# Editing a helical minibinder against a bacterial lysozyme

The target is a lysozyme from Pseudomonadota, or possibly one domain of it: MGVGHTGSDVRKGQTITREQSQALLSADLARFEGAVNRLGGKMTQGQFDALVSFAFNLGIGALAKSTLLKKHQAGDYAGAAKEFARWNKAGGKVLAGLVKRRAAEAALYQA

The starting design is a minibinder of 63 residues: MSKSEYRKVLKFLAEDILKDLGKSPSTIEEVKQYLNKIYKENPNLSDSEIFRIMMKILIKYRQ

Co-folded model of the target and the binder:
């Protein structure tokens, strides 16, 4: 009974080391960061963190198409910050958890 | 934003996102404890470094 801690990082027919797994996670994070950098241009660290969180949660495509990003790109940062709150529904209903998550992301954006 | 407020925001985001991903309460508590350990053991980490650590965890669990 010696089940190893091989995780979901194993590809079909292959095994990767813990170091290779960490490198893959770092590269995957860099992909989100790179997309946010390309879409958002110059921004504060708080703006960057908030947009990375948004893209991770809702997808890079959703961010790219959002009014939030349009306002950000136009330099309307106050307007962009308000746009986070619009993303608070699931199945047509406002969910308290999403209200709180969006408020947290807006707080990072405005930091 | 104070470092204390920032850390509260990150722990909330991690917990909320893991719940959304369908992770068990025990998994969520494990991640929260790991983040607390990182804060305690590395008091000089920048907010950016802590955010990146959190994001790597979330990426792992989303896959």
């Amino acid at each position: 009974m010696g089940v190893g801690h091989t995780g979901s990082d194993v590809r079909k027919g292959q095994t990767i080391t813990r170091e290779q797994s960490q490198a893959l996670l770092s590269a995957d994070l860099a992909r989100f960061e790179g997309a946010v950098n390309r879409l958002g241009g110059k921004m504060t660290q708080g703006q960057f963190d908030a947009l990375v969180s948004f893209a991770f949660n809702l997808g890079i495509g959703a961010l790219a198409k959002s009014t939030l990003l349009k306002k950000h790109q136009a330099g309307d940062y106050a307007g962009a910050a308000k746009e986070f709150a619009r993303w608070n529904k699931a199945g047509g209903k406002v969910l308290a958890g999403l209200v709180k998550r969006r408020a947290a992301e807006a707080a990072l954006y405005q930091a | 934003m104070s470092k204390s407020e920032y850390r509260k925001v990150l722990k909330f985001l991690a917990e909320d996102i893991l719940k959304d991903l369908g992770k068990s309460p025990s998994t969520i508590e494990e991640v929260k404890q790991y983040l607390n350990k990182i804060y305690k053991e590395n008091p000089n980490l920048s907010d950016s470094e802590i955010f990146r650590i959190m994001m790597k965890i979330l990426i792992k669990y989303r896959q």

The site is almost entirely helical. Binder helix 1 lies along the target's C-terminal stretch, covering A104 and L108 and bringing its own D16 and D20 up to target R101. Binder helix 3 crosses a hydrophobic surface formed by target L25, L29, V52 and F56, with the acidic target residues D28, E33 and D49 also in reach. Helix 2 stays out of the interface.

The structures and binding effects described here, however plausible, are computed rather than measured. Each round edits the best design so far, called the parent.

## Round 1: S48A

S48A leaves predicted affinity about where it was. The serine, on binder helix 3, rests against target Q45, and alanine does the same, so the hydroxyl seems dispensable. Farther along the helix, binder L58 loses touch with target F56, and binder I59 with target D28, at no evident cost. The parent is unchanged.

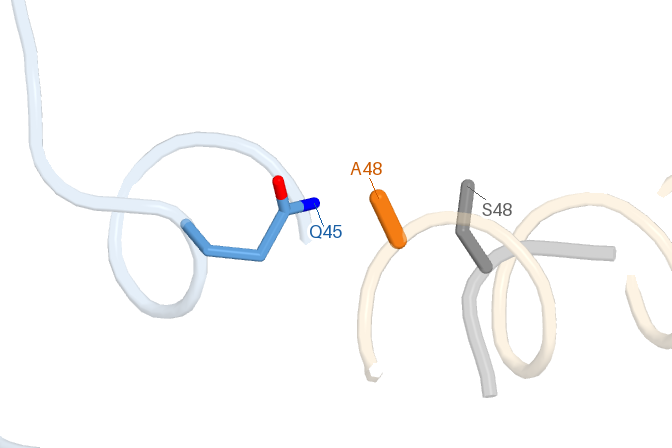
S48A beside target Q45, with the old side chain in gray, the new one in orange and the target in blue. Throughout, dashed lines are the polar contacts of just the one model drawn; the discussion ignores those that don't recur across predictions.

## Round 2: V9Y

With V9Y, predicted affinity falls. Valine on binder helix 1 fits against target A104 and L108, whereas the tyrosine variant cannot be placed reliably on the target. A large aromatic ring is probably too much for the space between these helices. Valine stays.

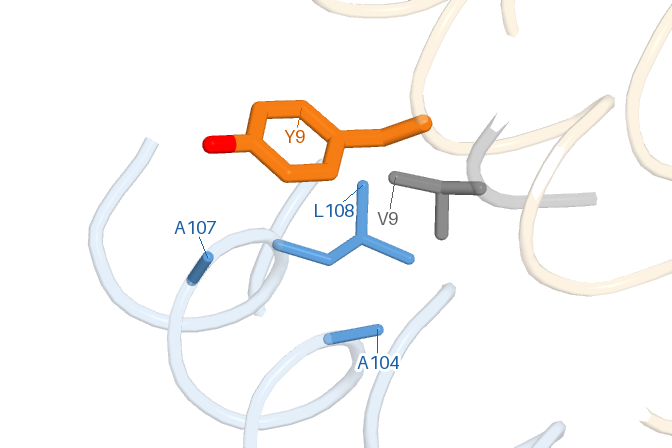
V9Y with target A104, A107 and L108.

## Round 3: F51H

F51H lowers predicted affinity. The phenylalanine extends from binder helix 3 to lie against target D49 and V52. Histidine might look like a reasonable partner for the aspartate, but the variant has no well-defined binding mode. The likely reading is that this spot needs a nonpolar ring more than a polar one, and the edit is dropped.

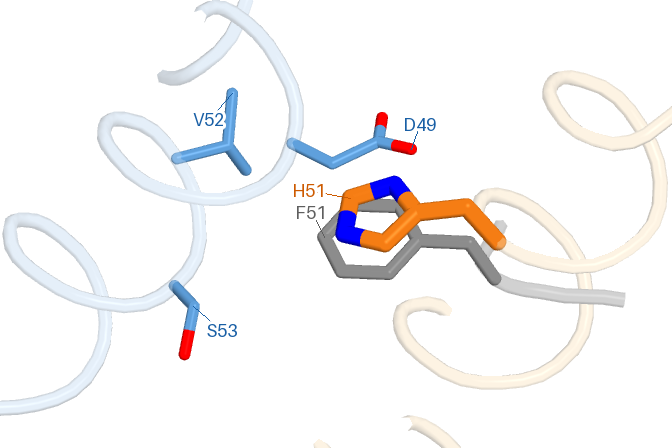
F51H with target D49, V52 and S53.

## Round 4: Y6Q

Predicted affinity falls with Y6Q. Near the start of binder helix 1, tyrosine does two jobs, hydrogen bonding to target D49 and leaning on target L108. Glutamine can also donate a hydrogen bond, but it lacks the ring's reach and flat surface, which may be why the modelled complex becomes uncertain. The parent keeps its tyrosine.

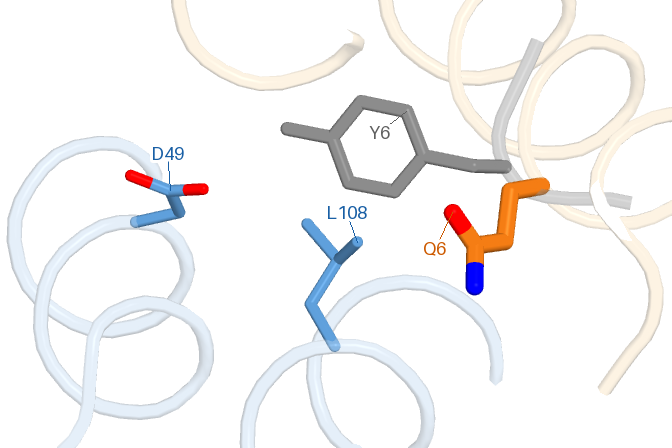
Y6Q laid onto the parent's pose, with target D49 and L108.

## Round 5: F12R/K60I

Together, F12R/K60I bring predicted affinity down. In the parent, F12 on helix 1 covers target K100 and A104, while K60 on helix 3 touches target L25. The variant's placement is too uncertain to read new contacts from. An arginine beside target K100 could be repelled, but neither edit is tested alone, so the blame cannot be assigned. Both are discarded.

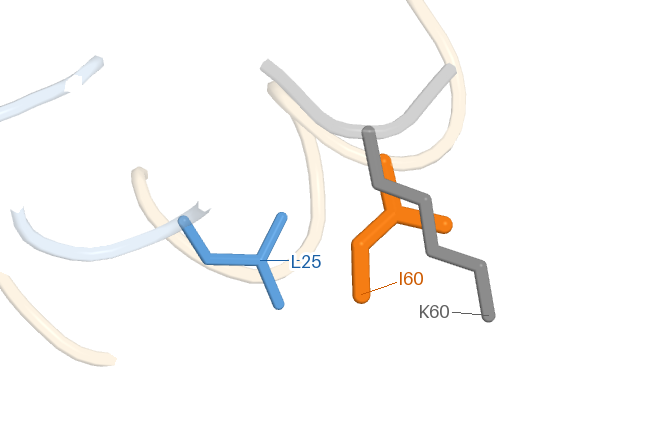
K60I beside target L25.

## Round 6: F51E/I59M

Predicted affinity drops for F51E/I59M. Both positions are on binder helix 3, where F51 meets target D49 and V52, and I59 meets target D28, L29 and F56. No dependable arrangement emerges for the variant. Glutamate would remove the ring and put a negative charge beside target D49, which fits the loss seen with histidine, although the methionine may contribute too. Neither is kept.

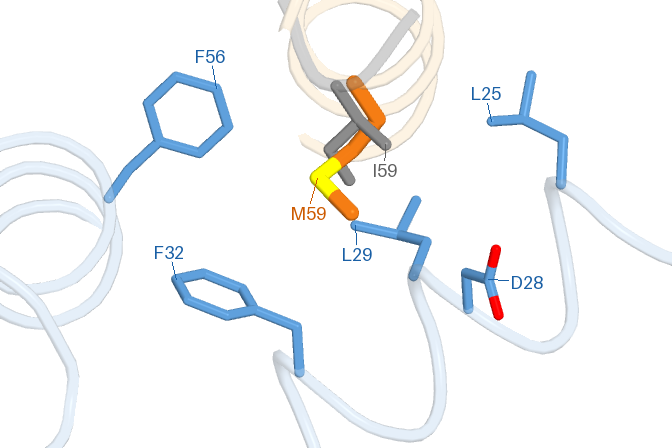
I59M among target L25, D28, L29, F32 and F56.

## Round 7: Y6W

Y6W makes predicted affinity fall. Tryptophan offers ample aromatic surface for target L108, but it is bulkier and lacks the hydroxyl that bonds to target D49, and the variant finds no convincing seat. Taken with Y6Q, this suggests that the position depends on tyrosine's particular combination of ring and hydroxyl. The parent stands.

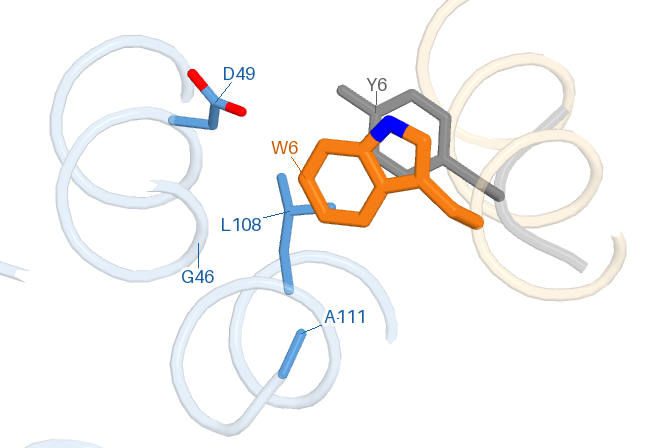
Y6W with target G46, D49, L108 and A111.

## Round 8: L13R

With L13R, predicted affinity falls sharply. The leucine sits in the middle of binder helix 1, directly against target A104. There is no trustworthy pose for the arginine variant, but forcing a long, charged side chain into a close nonpolar contact would plausibly disrupt the fit of the whole helix. Leucine is retained.

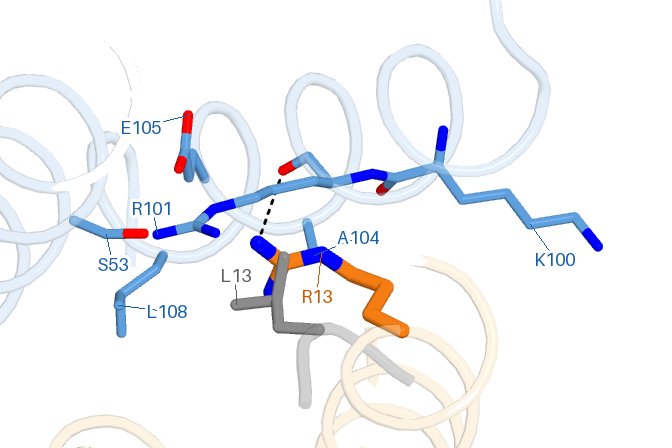
L13R with target S53, K100, R101, A104, E105 and L108.

## Round 9: I17F

Predicted affinity rises with I17F. Isoleucine on binder helix 1 touches target N57 and R101, while phenylalanine reaches target F56, a ring already contacted by binder helix 3. Binder D16 loses its backbone hydrogen bond to target R101, but the new aromatic contact apparently outweighs that. This variant becomes the parent.

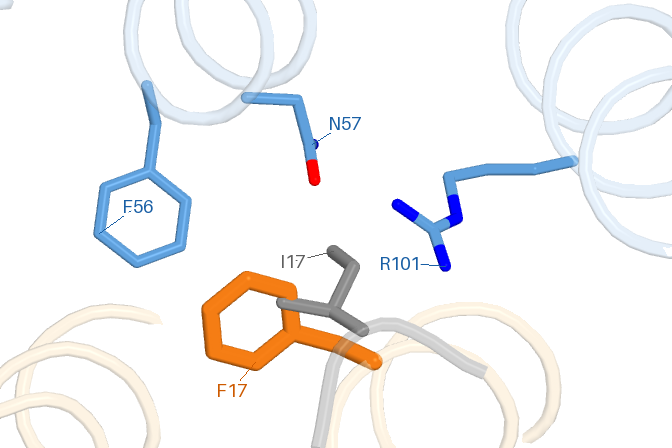
I17F with target F56, N57 and R101.

## Round 10: D16S

D16S raises predicted affinity by a large margin. The aspartate on binder helix 1 lies against target R101 and forms a salt bridge with it. Serine replaces these contacts with a side-chain hydrogen bond and restores the backbone hydrogen bond. Elsewhere, binder S48 gains contact with target Q45, and binder L10 parts from target L108.

Giving up a salt bridge sounds costly, but binder D20 already supplies a countercharge, and the smaller serine may let the arginine settle more comfortably against the helix. The edit is carried forward.

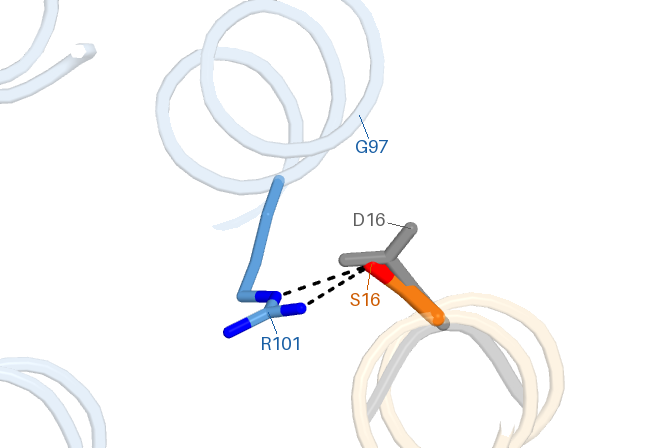
D16S with target G97 and R101.

## Round 11: D20N

D20N sends predicted affinity steeply down. The aspartate, a turn beyond binder S16, makes the remaining salt bridge to target R101. Asparagine has nearly the same shape but holds no lasting contact with the target, and binder K56 also slips off target L25. Charge therefore appears to be what matters at position 20, and the aspartate stays.

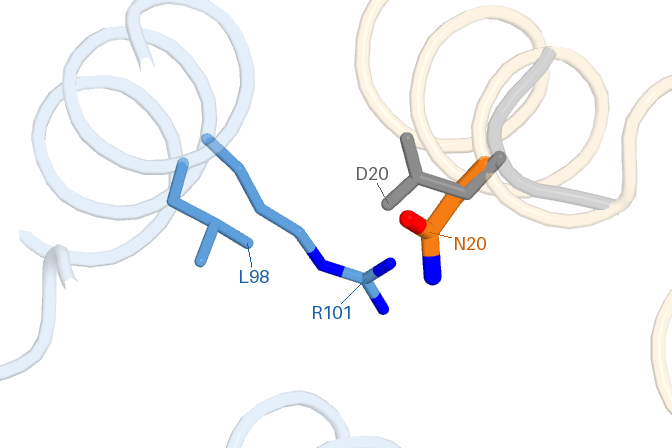
D20N with target L98 and R101.

## Round 12: K8E/L21M

For K8E/L21M, predicted affinity rises. Both edits lie on binder helix 1, where neither original residue engages the target consistently. Glutamate at position 8 does not either, but methionine at position 21 reaches target F56, while binder S48 loses its contact with target Q45. The longer, flexible methionine is the more obvious explanation, though an indirect effect of the charge reversal cannot be excluded. Both edits enter the parent.

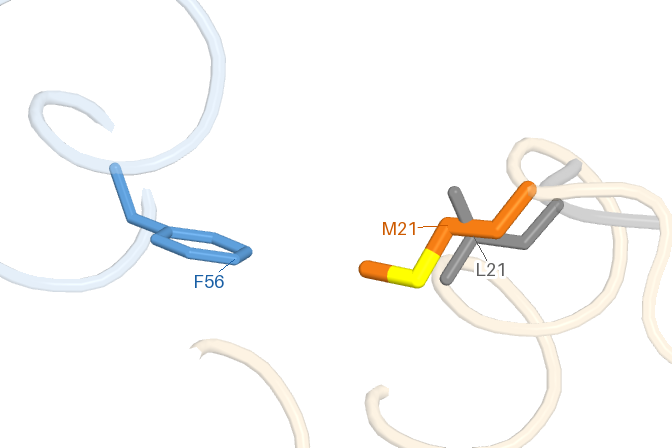
L21M beside target F56.

## Round 13: V9I

V9I makes little difference to predicted affinity. In this parent, valine touches only target L108, and isoleucine adds target A104. Binder F12 also picks up target R101, and binder S48 regains target Q45, yet the extra contacts bring no clear benefit. The position evidently accepts a slightly larger aliphatic residue, unlike the tyrosine tried earlier. The parent keeps valine.

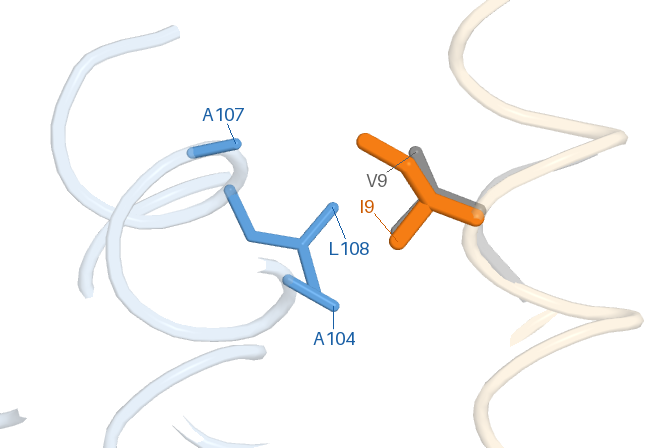
V9I with target A104, A107 and L108.

## Round 14: D47R/I50S

Predicted affinity goes up with D47R/I50S. Neither original residue, both on binder helix 3, has a persistent target contact. The new arginine only grazes target Q45, D49 and A111, and the serine stays clear of the interface. Helix 1 does gain contacts, with binder Y6, V9 and L10 now meeting target A111, A104 and L108, respectively.

Exchanging a negative charge for a positive one near target D49 may help, or the binder may sit a little differently. The contacts do not settle which edit is responsible, and both are carried forward.

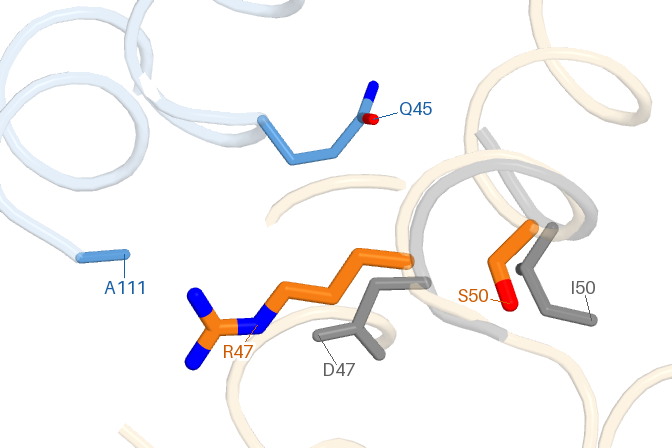
D47R/I50S with target Q45 and A111.

## Round 15: V9I/S26K

Predicted affinity holds about level with V9I/S26K. Isoleucine meets target A104 and L108, just as valine now does, and binder position 26 on helix 2 has no stable target contact as either serine or lysine. Binder M1 loses target A107 and binder L13 loses target R101, without apparent penalty. The pair is not adopted.

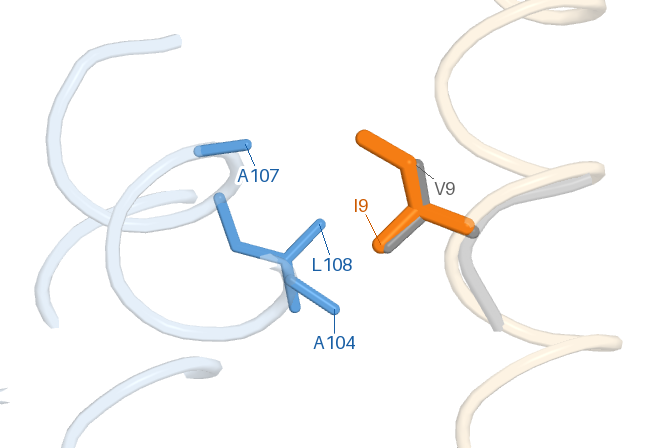
V9I shown against target A104, A107 and L108.

## Round 16: K56L

After K56L, predicted affinity is essentially unchanged. The lysine on binder helix 3 lies along target L25 and S26, whereas leucine contacts target L25 and L29. That looks like a better hydrophobic match, but binder Q63 loses a hydrogen bond to target D28, and binder L13 loses contact with target R101, so the effects may cancel. Lysine remains.

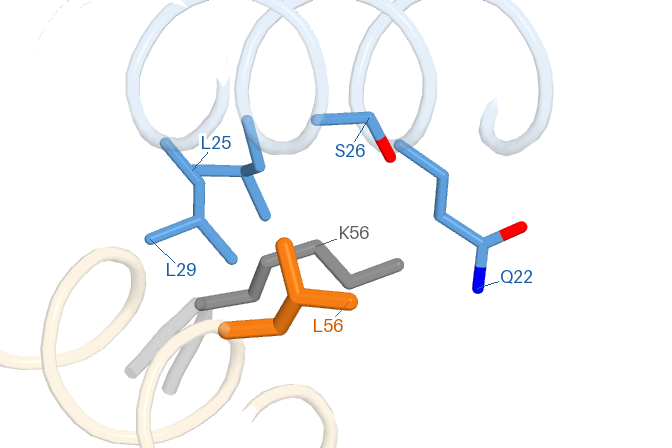
K56L with target Q22, L25, S26 and L29.

## Round 17: E30K/S48A

E30K/S48A neither raises nor lowers predicted affinity appreciably. Binder position 30, on helix 2, makes no sustained target contact with either charge, and alanine at position 48 again preserves serine's contact with target Q45. Neither edit is taken up.

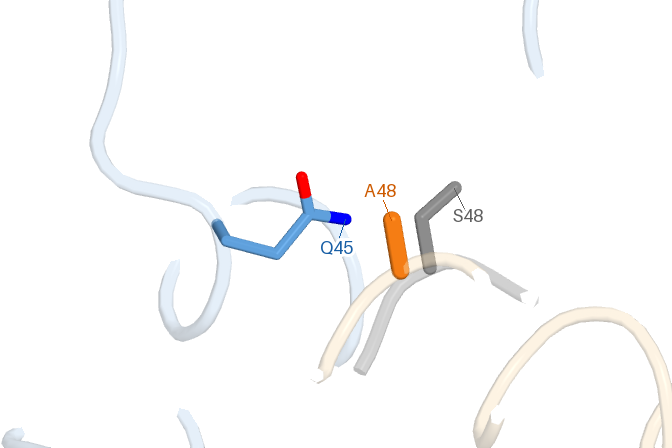
S48A beside target Q45.

## The resulting design

The best design overall comes from round 14 and carries K8E/D16S/I17F/L21M/D47R/I50S. Its predicted affinity is far above that of the start, and its interface is modelled with confidence.

Its sequence is: MSKSEYREVLKFLAESFLKDMGKSPSTIEEVKQYLNKIYKENPNLSRSESFRIMMKILIKYRQ

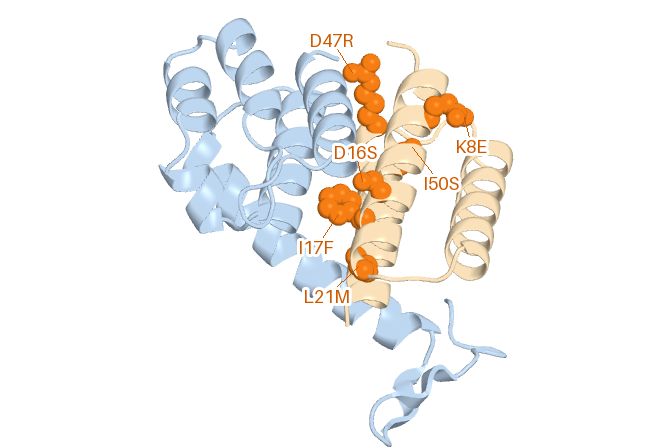
The whole final complex, with the target in pale blue, the binder in pale orange and the side chains that differ from the start as orange spheres.

## What this target wants from a binder

The predictions favor a specific arrangement around target R101: a negative charge at binder position 20 and a small hydrogen-bonding serine at position 16. Both positions begin with salt bridges to that arginine, yet replacing them has opposite effects, so each salt bridge needs judging on its own.

They also favor a hydrophobic enclosure for target F56. Phenylalanine at binder position 17, and probably methionine at 21, add to the cover provided by binder M55, L58, I59 and R62. Toward target A104 and L108, the preference is for leucine at binder position 13 and valine or isoleucine at 9. Near target D49, it is for tyrosine at binder position 6 and phenylalanine at 51. Arginine at 47 may help too, though it is seen only alongside I50S.

The changes to avoid, by these predictions, are above all neutralizing binder D20 and putting arginine at 13, followed by a bulky ring at 9, a polar residue at 51, and glutamine or tryptophan at 6. The substitutions tried on helix 2 and at binder positions 48 and 56 are tolerated but offer no clear predicted gain.